Student: What surface does this nanobody cover on its target, the putative Se/S carrier protein-like domain-containing protein from a Coriobacteriales bacterium?

Target: MTNFYVLFESHTYGMALYRYCRDRNICVRISPTPRAASVCCGMSLLVSPEDIEAVRKCIEESGIAVLKVVELPQQINPKRDIYC

Starting nanobody, numbered sequentially: QVQLQESGGGLVAAGGSLRLSCAASGNVSSLFWAGWYRQAPGKERELVASISDNGRTEYADSVKGRFTISRDNAKNTVYLAMASLKPEDTAVYYCAALVYIIVDGDPVLDDDELYWGQGTQVTVSS

Predicted structure:
């Protein structure tokens, strides 16, 4: 099982997209960037497979700068999964 | 529960300085990210400064060189030092944070919630 991580050059872009998506009721979660994807700042958006296409649309509509979207194996933190 | 409390706002003459504080309390282990937003009448709330847990700071162009964000990790407190203030800086300033909370004795990032303070007014007279 995998999840998607949206990567950013800066925390400012990450927070902007986070709020954009949340205002549209799309469930994105702030995550420290996994080491396997570490090419940028330490903040990323964690997105489930069922939501990733909605998030890609948000990226396109908002024009907010995104470095890339990566797909990674699910990171194990069961307590974090409770909150979204 | 997590609460953010801002302080340090007020009325100041143009060219003056203020220092805002934002203290996090409650079930808070540490701050992952904190930022200062401001909202002037009739405008959207804008992020003016932010600081991450690794110490990286970022600023809006309108405040670079005049504002400095910093943090005191022992107190879970974030500061905004504002210098060379202009009438255009007049706004309600809001602290926001993403925090690690304690769940079953372990720190866990609360990624469902961006916590907000109540806001503190900064008024810069000409």
């Amino acid at each position: 099982m995998t999840n998607f991580y949206v990567l950013f050059e800066s925390h400012t872009y990450g927070m902007a997209l986070y709020r954009y998506c949340r205002d549209r009721n799309i469930c994105v979660r702030i995550s420290p960037t996994p080491r396997a994807a570490s090419v940028c700042c330490g903040m990323s958006l964690l997105v489930s497979p069922e939501d990733i296409e909605a998030v890609r649309k948000c990226i396109e509509e908002s024009g907010i700068a995104v470095l890339k979207v990566v797909e990674l194996p699910q990171q194990i933190n069961p307590k974090r999964d409770i909150y979204c | 529960q997590v609460q953010l409390q801002e302080s340090g706002g007020g009325l100041v003459a143009a060219g003056g300085s203020l220092r805002l504080s934002c203290a996090a309390s409650g079930n808070v282990s540490s701050l992952f990210w904190a930022g200062w937003y401001r909202q002037a009448p009739g405008k959207e709330r804008e992020l003016v400064a932010s600081i991450s847990d690794n110490g990286r700071t970022e600023y809006a162009d309108s405040v670079k060189g005049r504002f400095t964000i910093s943090r005191d990790n022992a107190k879970n407190t974030v500061y905004l030092a504002m210098a060379s203030l202009k009438p255009e800086d007049t706004a309600v300033y809001y602290c926001a944070a993403l925090v690690y909370i304690i769940v079953d004795g372990d720190p866990v990032l609360d990624d469902d919630e961006l916590y907000w303070g109540q806001g503190t007014q900064v008024t810069v007279s000409s």

Tutor: It covers a target helix bearing H11, T12, M15, R19 and R22, strand residues R29 to P32 and M43, and a positively charged loop with K79 and R80. All structures and outcomes here come from computation, with no affinity measured. Each step is compared with the best design so far, the working design.

Student: What comes of the binder substitutions S52->D in CDR2 and E113->H in CDR3?

Tutor: The pair scores above the start and becomes the working design. D52 rests against target H11, which serine only grazed, while position 113 still just brushes target Y18. The closer fit may help, but neither substitution is tested alone.

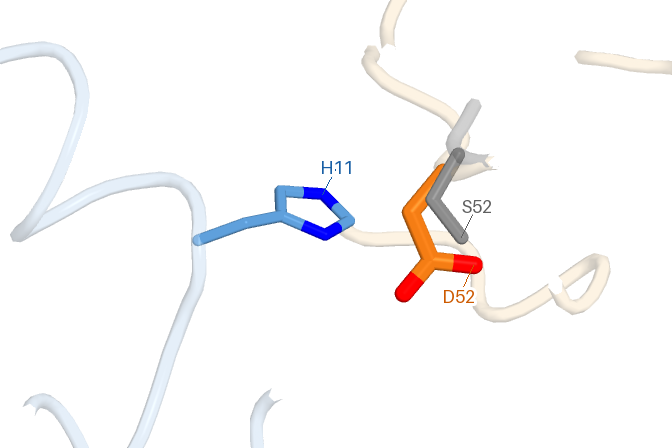
S52->D beside target H11, with the old side chain gray, the new one orange and target residues blue. In every panel, a dashed line is a polar contact in that particular model; the description keeps to bonds found in a majority of the models.

Student: And I51->V in CDR2?

Tutor: It scores level with the working design and is not kept. Both side chains only skim target H11, so losing a methyl group probably matters little.

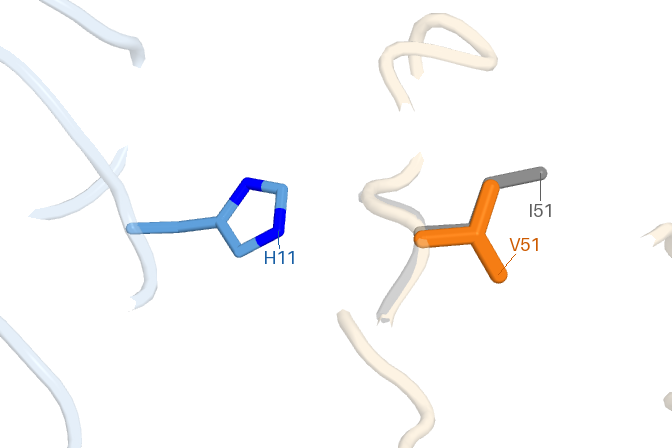
I51->V beside target H11.

Student: What about Y100->H in CDR3?

Tutor: That scores far below the working design, with no reliable binding pose. Y100 hardly reaches target P32, so its contacts don't explain the drop. It might support the loop's shape.

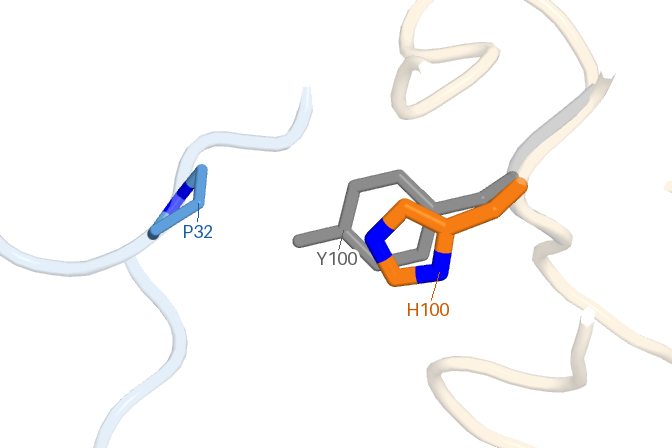
Y100->H near target P32.

Student: Suppose R56->S in CDR2 comes with D112->R in CDR3?

Tutor: Together they score far below it. S56 gives up a hydrogen bond to the target's E9 backbone and bonds to H11 through its own backbone. R112 reaches target R80 and Y83, but replaces a salt bridge to R22 with a positive charge near R29. Repulsion is plausible, though either substitution could contribute.

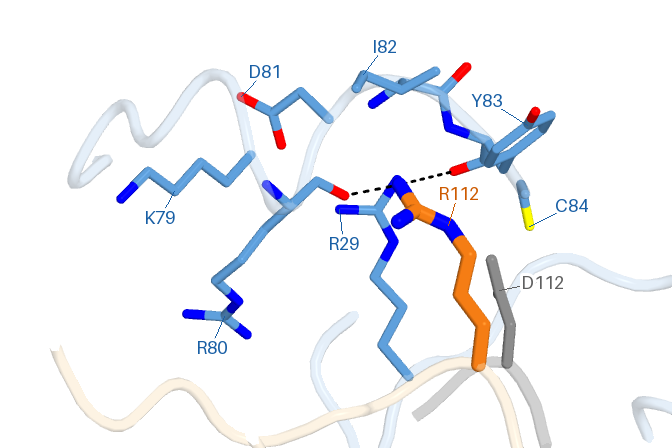
D112->R among target R29, R80 and Y83.

Student: How does S50->D in CDR2 fare?

Tutor: It scores below the working design. Aspartate keeps serine's hydrogen bond to target H11 and adds one to T12, but binder E58 loses its packing on S10 and its bonds to the H11 and T12 backbone. The two acids may compete for one spot.

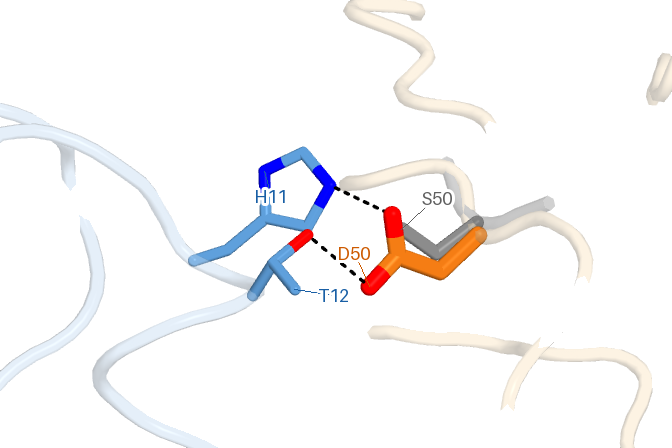
S50->D beside target H11 and T12.

Student: What of E58->Y in CDR2 with Y100->I?

Tutor: The variant scores far below, and its placement is uncertain. Tyrosine removes the carboxylate that hydrogen-bonds along target S10 to T12. That looks costly, but replacing Y100 has already hurt by itself, so the blame can't be assigned.

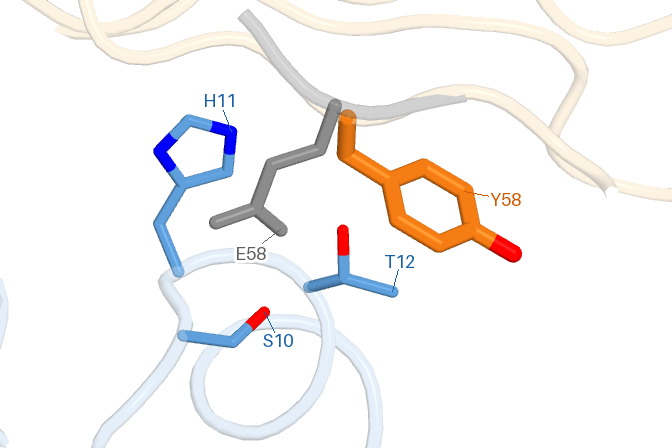
E58->Y laid onto the earlier pose, by target S10, H11 and T12.

Student: And D106->N with D111->E, both in CDR3?

Tutor: This pair also scores far below, without a trustworthy pose. D106 had a salt bridge to target K79, which neutral asparagine cannot make. D111 paired with R29 and lay against I30, and glutamate moves that charge one carbon further out. Either could be responsible.

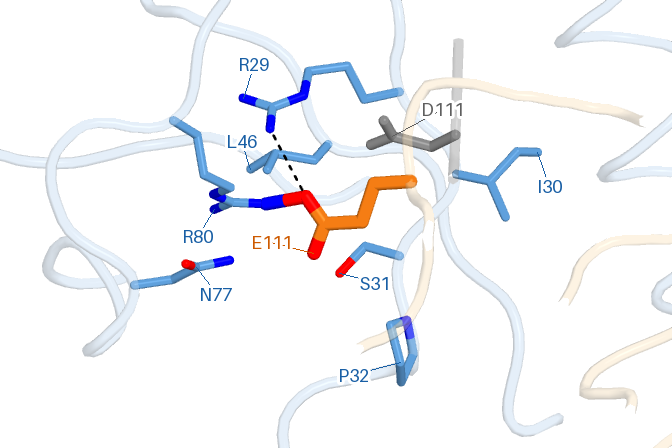
D111->E near target R29, I30 and R80.

Student: What happens with R56->Q and D112->N?

Tutor: They score below the working design. Q56 leans on target H11 instead of bonding to the E9 backbone. N112 trades the R22 salt bridge for hydrogen bonds to R22 and the Y83 backbone. The pose also moves, which obscures the cause.

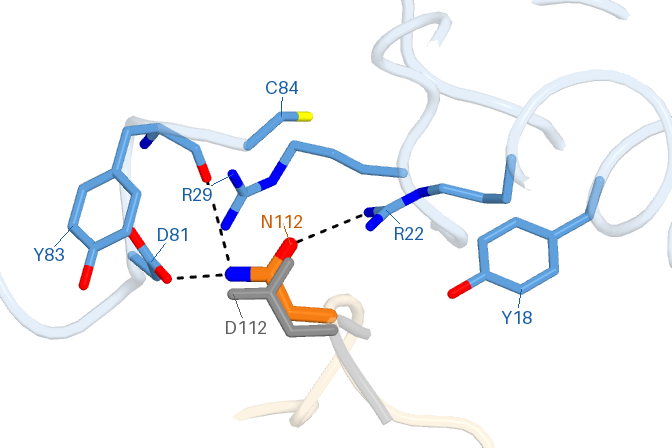
D112->N near target R22 and Y83.

Student: How about D52->F with D112->T?

Tutor: That combination scores far below, and no dependable pose emerges. Phenylalanine may crowd target H11 where aspartate fitted, and threonine cannot keep the R22 salt bridge, but their effects aren't separated.

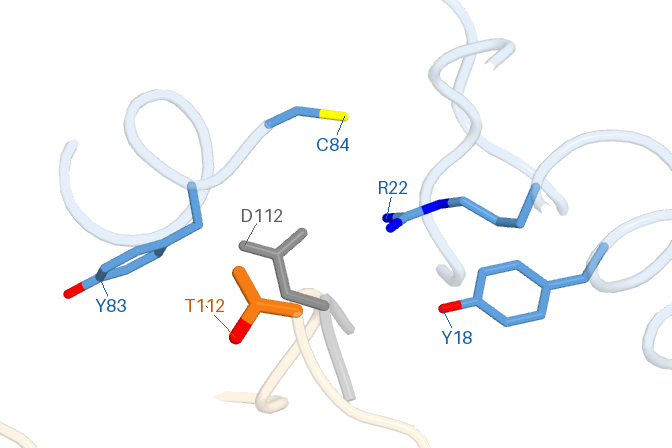
D112->T laid onto the earlier pose, near target Y18 and R22.

Student: Does D104->E in CDR3 matter?

Tutor: It scores about even, so D104 stays. The longer acid lies against target K79, which aspartate only grazes in the working design, with no evident benefit.

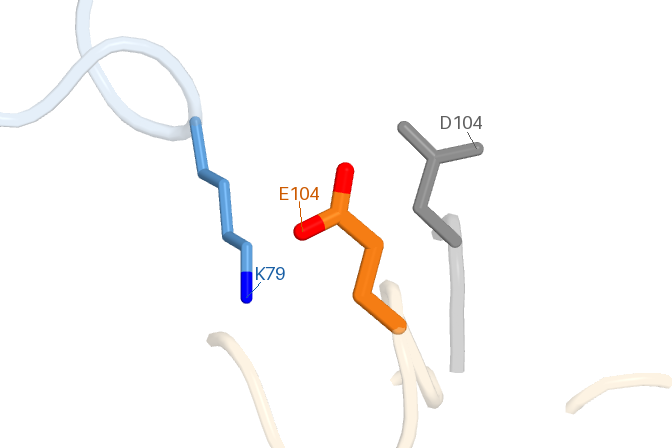
D104->E beside target K79.

Student: And D104->Y with D111->Q?

Tutor: Again the scores are about level, and neither is kept. Y104 makes no lasting contact. Q111 loses the R29 salt bridge but hydrogen-bonds to the target's I30 backbone, and binder D106 and V108 let go of K79. Binder D112 now pairs with R29, perhaps compensating.

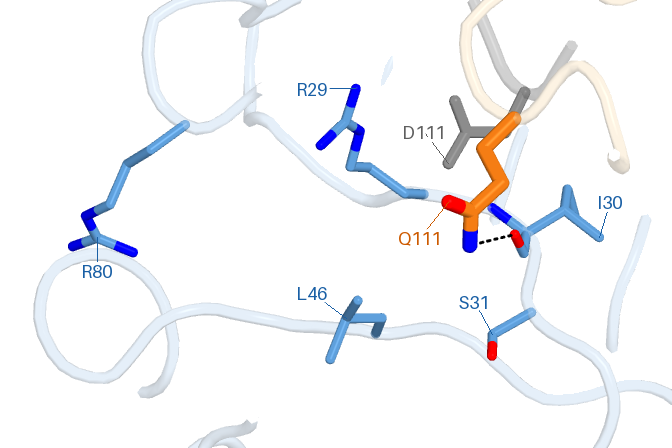
D111->Q near target R29 and I30.

Student: What does D112->V do alone?

Tutor: It scores above the working design and is carried forward. The R22 salt bridge disappears, but valine packs against that arginine and its backbone bonds to target Y18. Binder D111 gains a backbone-to-backbone hydrogen bond with I30, while R56 loses its bond to E9. A compact nonpolar side chain may seat the loop better, outweighing an exposed charge pair.

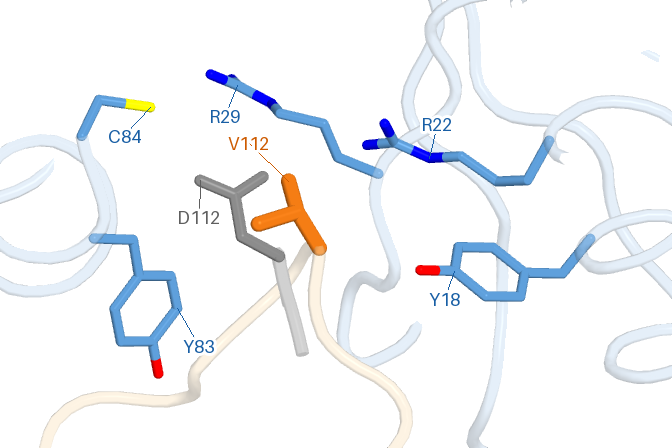
D112->V beside target Y18 and R22.

Student: What about F32->W in CDR1 with S50->F?

Tutor: They score far below the new working design, with no credible pose. F32 sat on the target's hydrophobic I30, P32 and M43, and S50 hydrogen-bonded to H11. Either larger side chain could overfill its space.

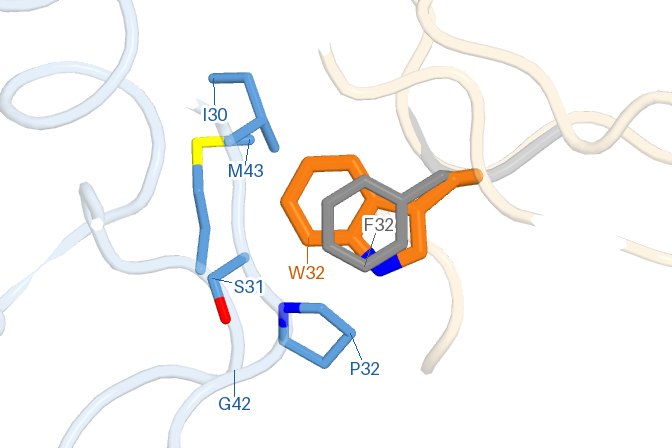
F32->W laid onto the earlier pose, by target I30, P32 and M43.

Student: And P107->R with V112->R in CDR3?

Tutor: The result scores far below. Position 107 has no stable target contact either way. R112 leaves Y18 and R22 for R80, Y83 and C84, and again sits near positive R29. Binder R56 regains its E9 bond. Repulsion fits both R112 variants, although losing proline might also loosen the loop.

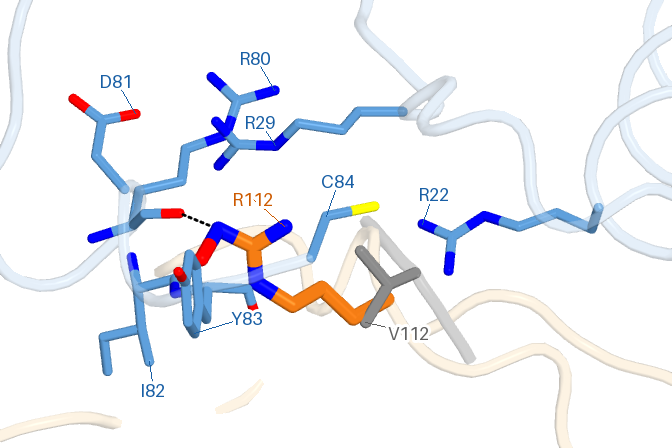
V112->R among target R22, R29 and Y83.

Student: What if D111->E comes by itself?

Tutor: Alone it scores far below, leaving the pose unresolved. D111 bridges target R29 and R80 while its backbone pairs with I30. The charge is unchanged, so the extra length presumably fits this loop poorly.

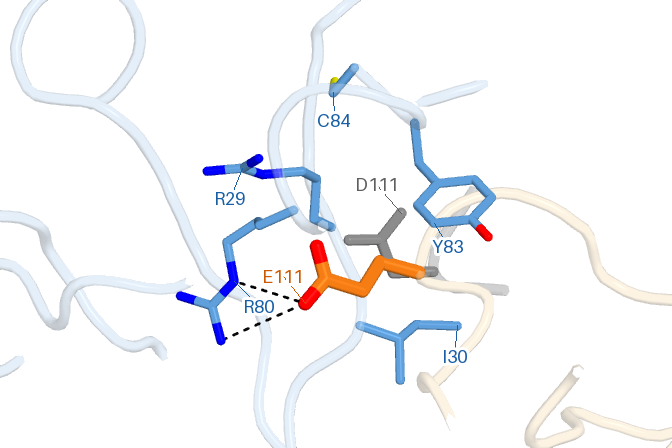
D111->E near target R29, I30 and R80.

Student: And V112->K?

Tutor: Lysine scores below valine. It only brushes target Y18, R22 and Y83, and binder D111 loses its backbone bond to I30. A long positive side chain seems ill suited to this arginine-rich surface.

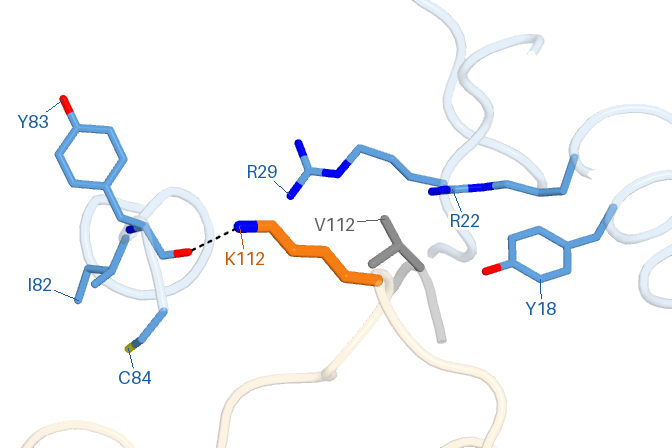
V112->K near target Y18, R22 and Y83.

Student: What about I101->L in CDR3 together with D111->E?

Tutor: This pair scores above the working design and replaces it. E111 keeps both salt bridges and the I30 backbone bond, and adds packing on target R80. Since D111->E alone scores far below, L101 makes the difference. Neither residue at 101 holds a target contact, so leucine may act through loop shape; its value alone is untested.

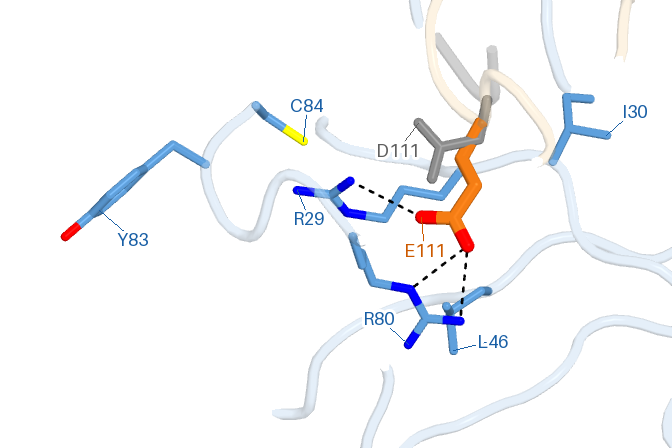
D111->E among target R29, I30 and R80.

Student: And D106->Q with L114->R in CDR3?

Tutor: Those score far below, with no convincing pose. Glutamine cannot form the salt bridge to target K79, and arginine puts a positive charge where leucine lay on M15 and R19. Both are plausible costs.

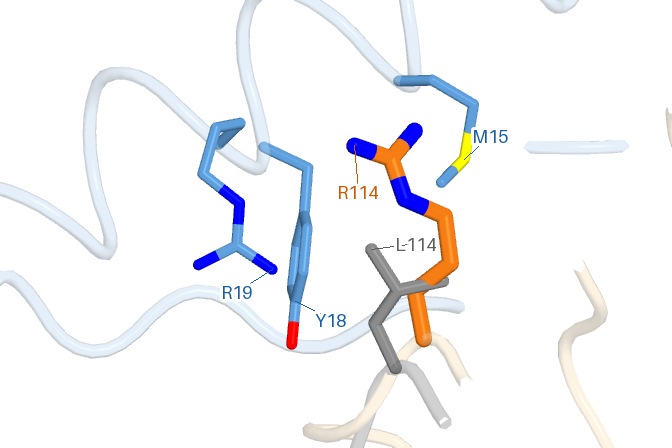
L114->R near target M15, Y18 and R19.

Student: Which design is best overall?

Tutor: The one carrying S52->D, I101->L, D111->E, V112 in place of D112, and E113->H. It scores far above the start, and its interface is confidently predicted.

Final design: QVQLQESGGGLVAAGGSLRLSCAASGNVSSLFWAGWYRQAPGKERELVASIDDNGRTEYADSVKGRFTISRDNAKNTVYLAMASLKPEDTAVYYCAALVYLIVDGDPVLDEVHLYWGQGTQVTVSS

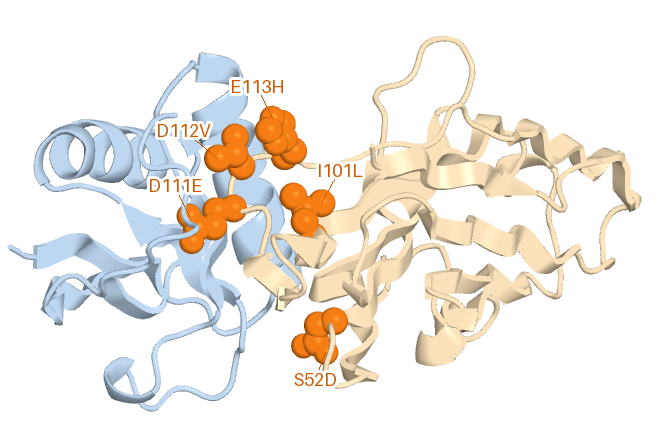
The final complex, with the target pale blue, the binder pale orange and changed side chains as orange spheres.

Student: So what does this target want from a binder?

Tutor: The predictions favor a hydrophobic center with polar edges. Binder F32, W33, L98, L109 and L114 cover the patch formed by target M15, I30, P32 and M43, while Y37 and W116 lie on R19. Around target S10 to T12, they favor small polar S50 and D52 alongside hydrogen-bonding E58.

On the basic side, binder D106 pairs with K79, and an acid at 111 bridges R29 and R80, with glutamate favored there only alongside L101. At 112, compact valine does best of the residues tried. Y100 is worth keeping despite its slight contact, while 51 and 104 tolerate the substitutions tried.

The predictions disfavor a positive charge at 112 and an acid at 50. From paired substitutions only, they also caution against added bulk at 32, 50, 52 or 58, a neutral residue at 106 and arginine at 114.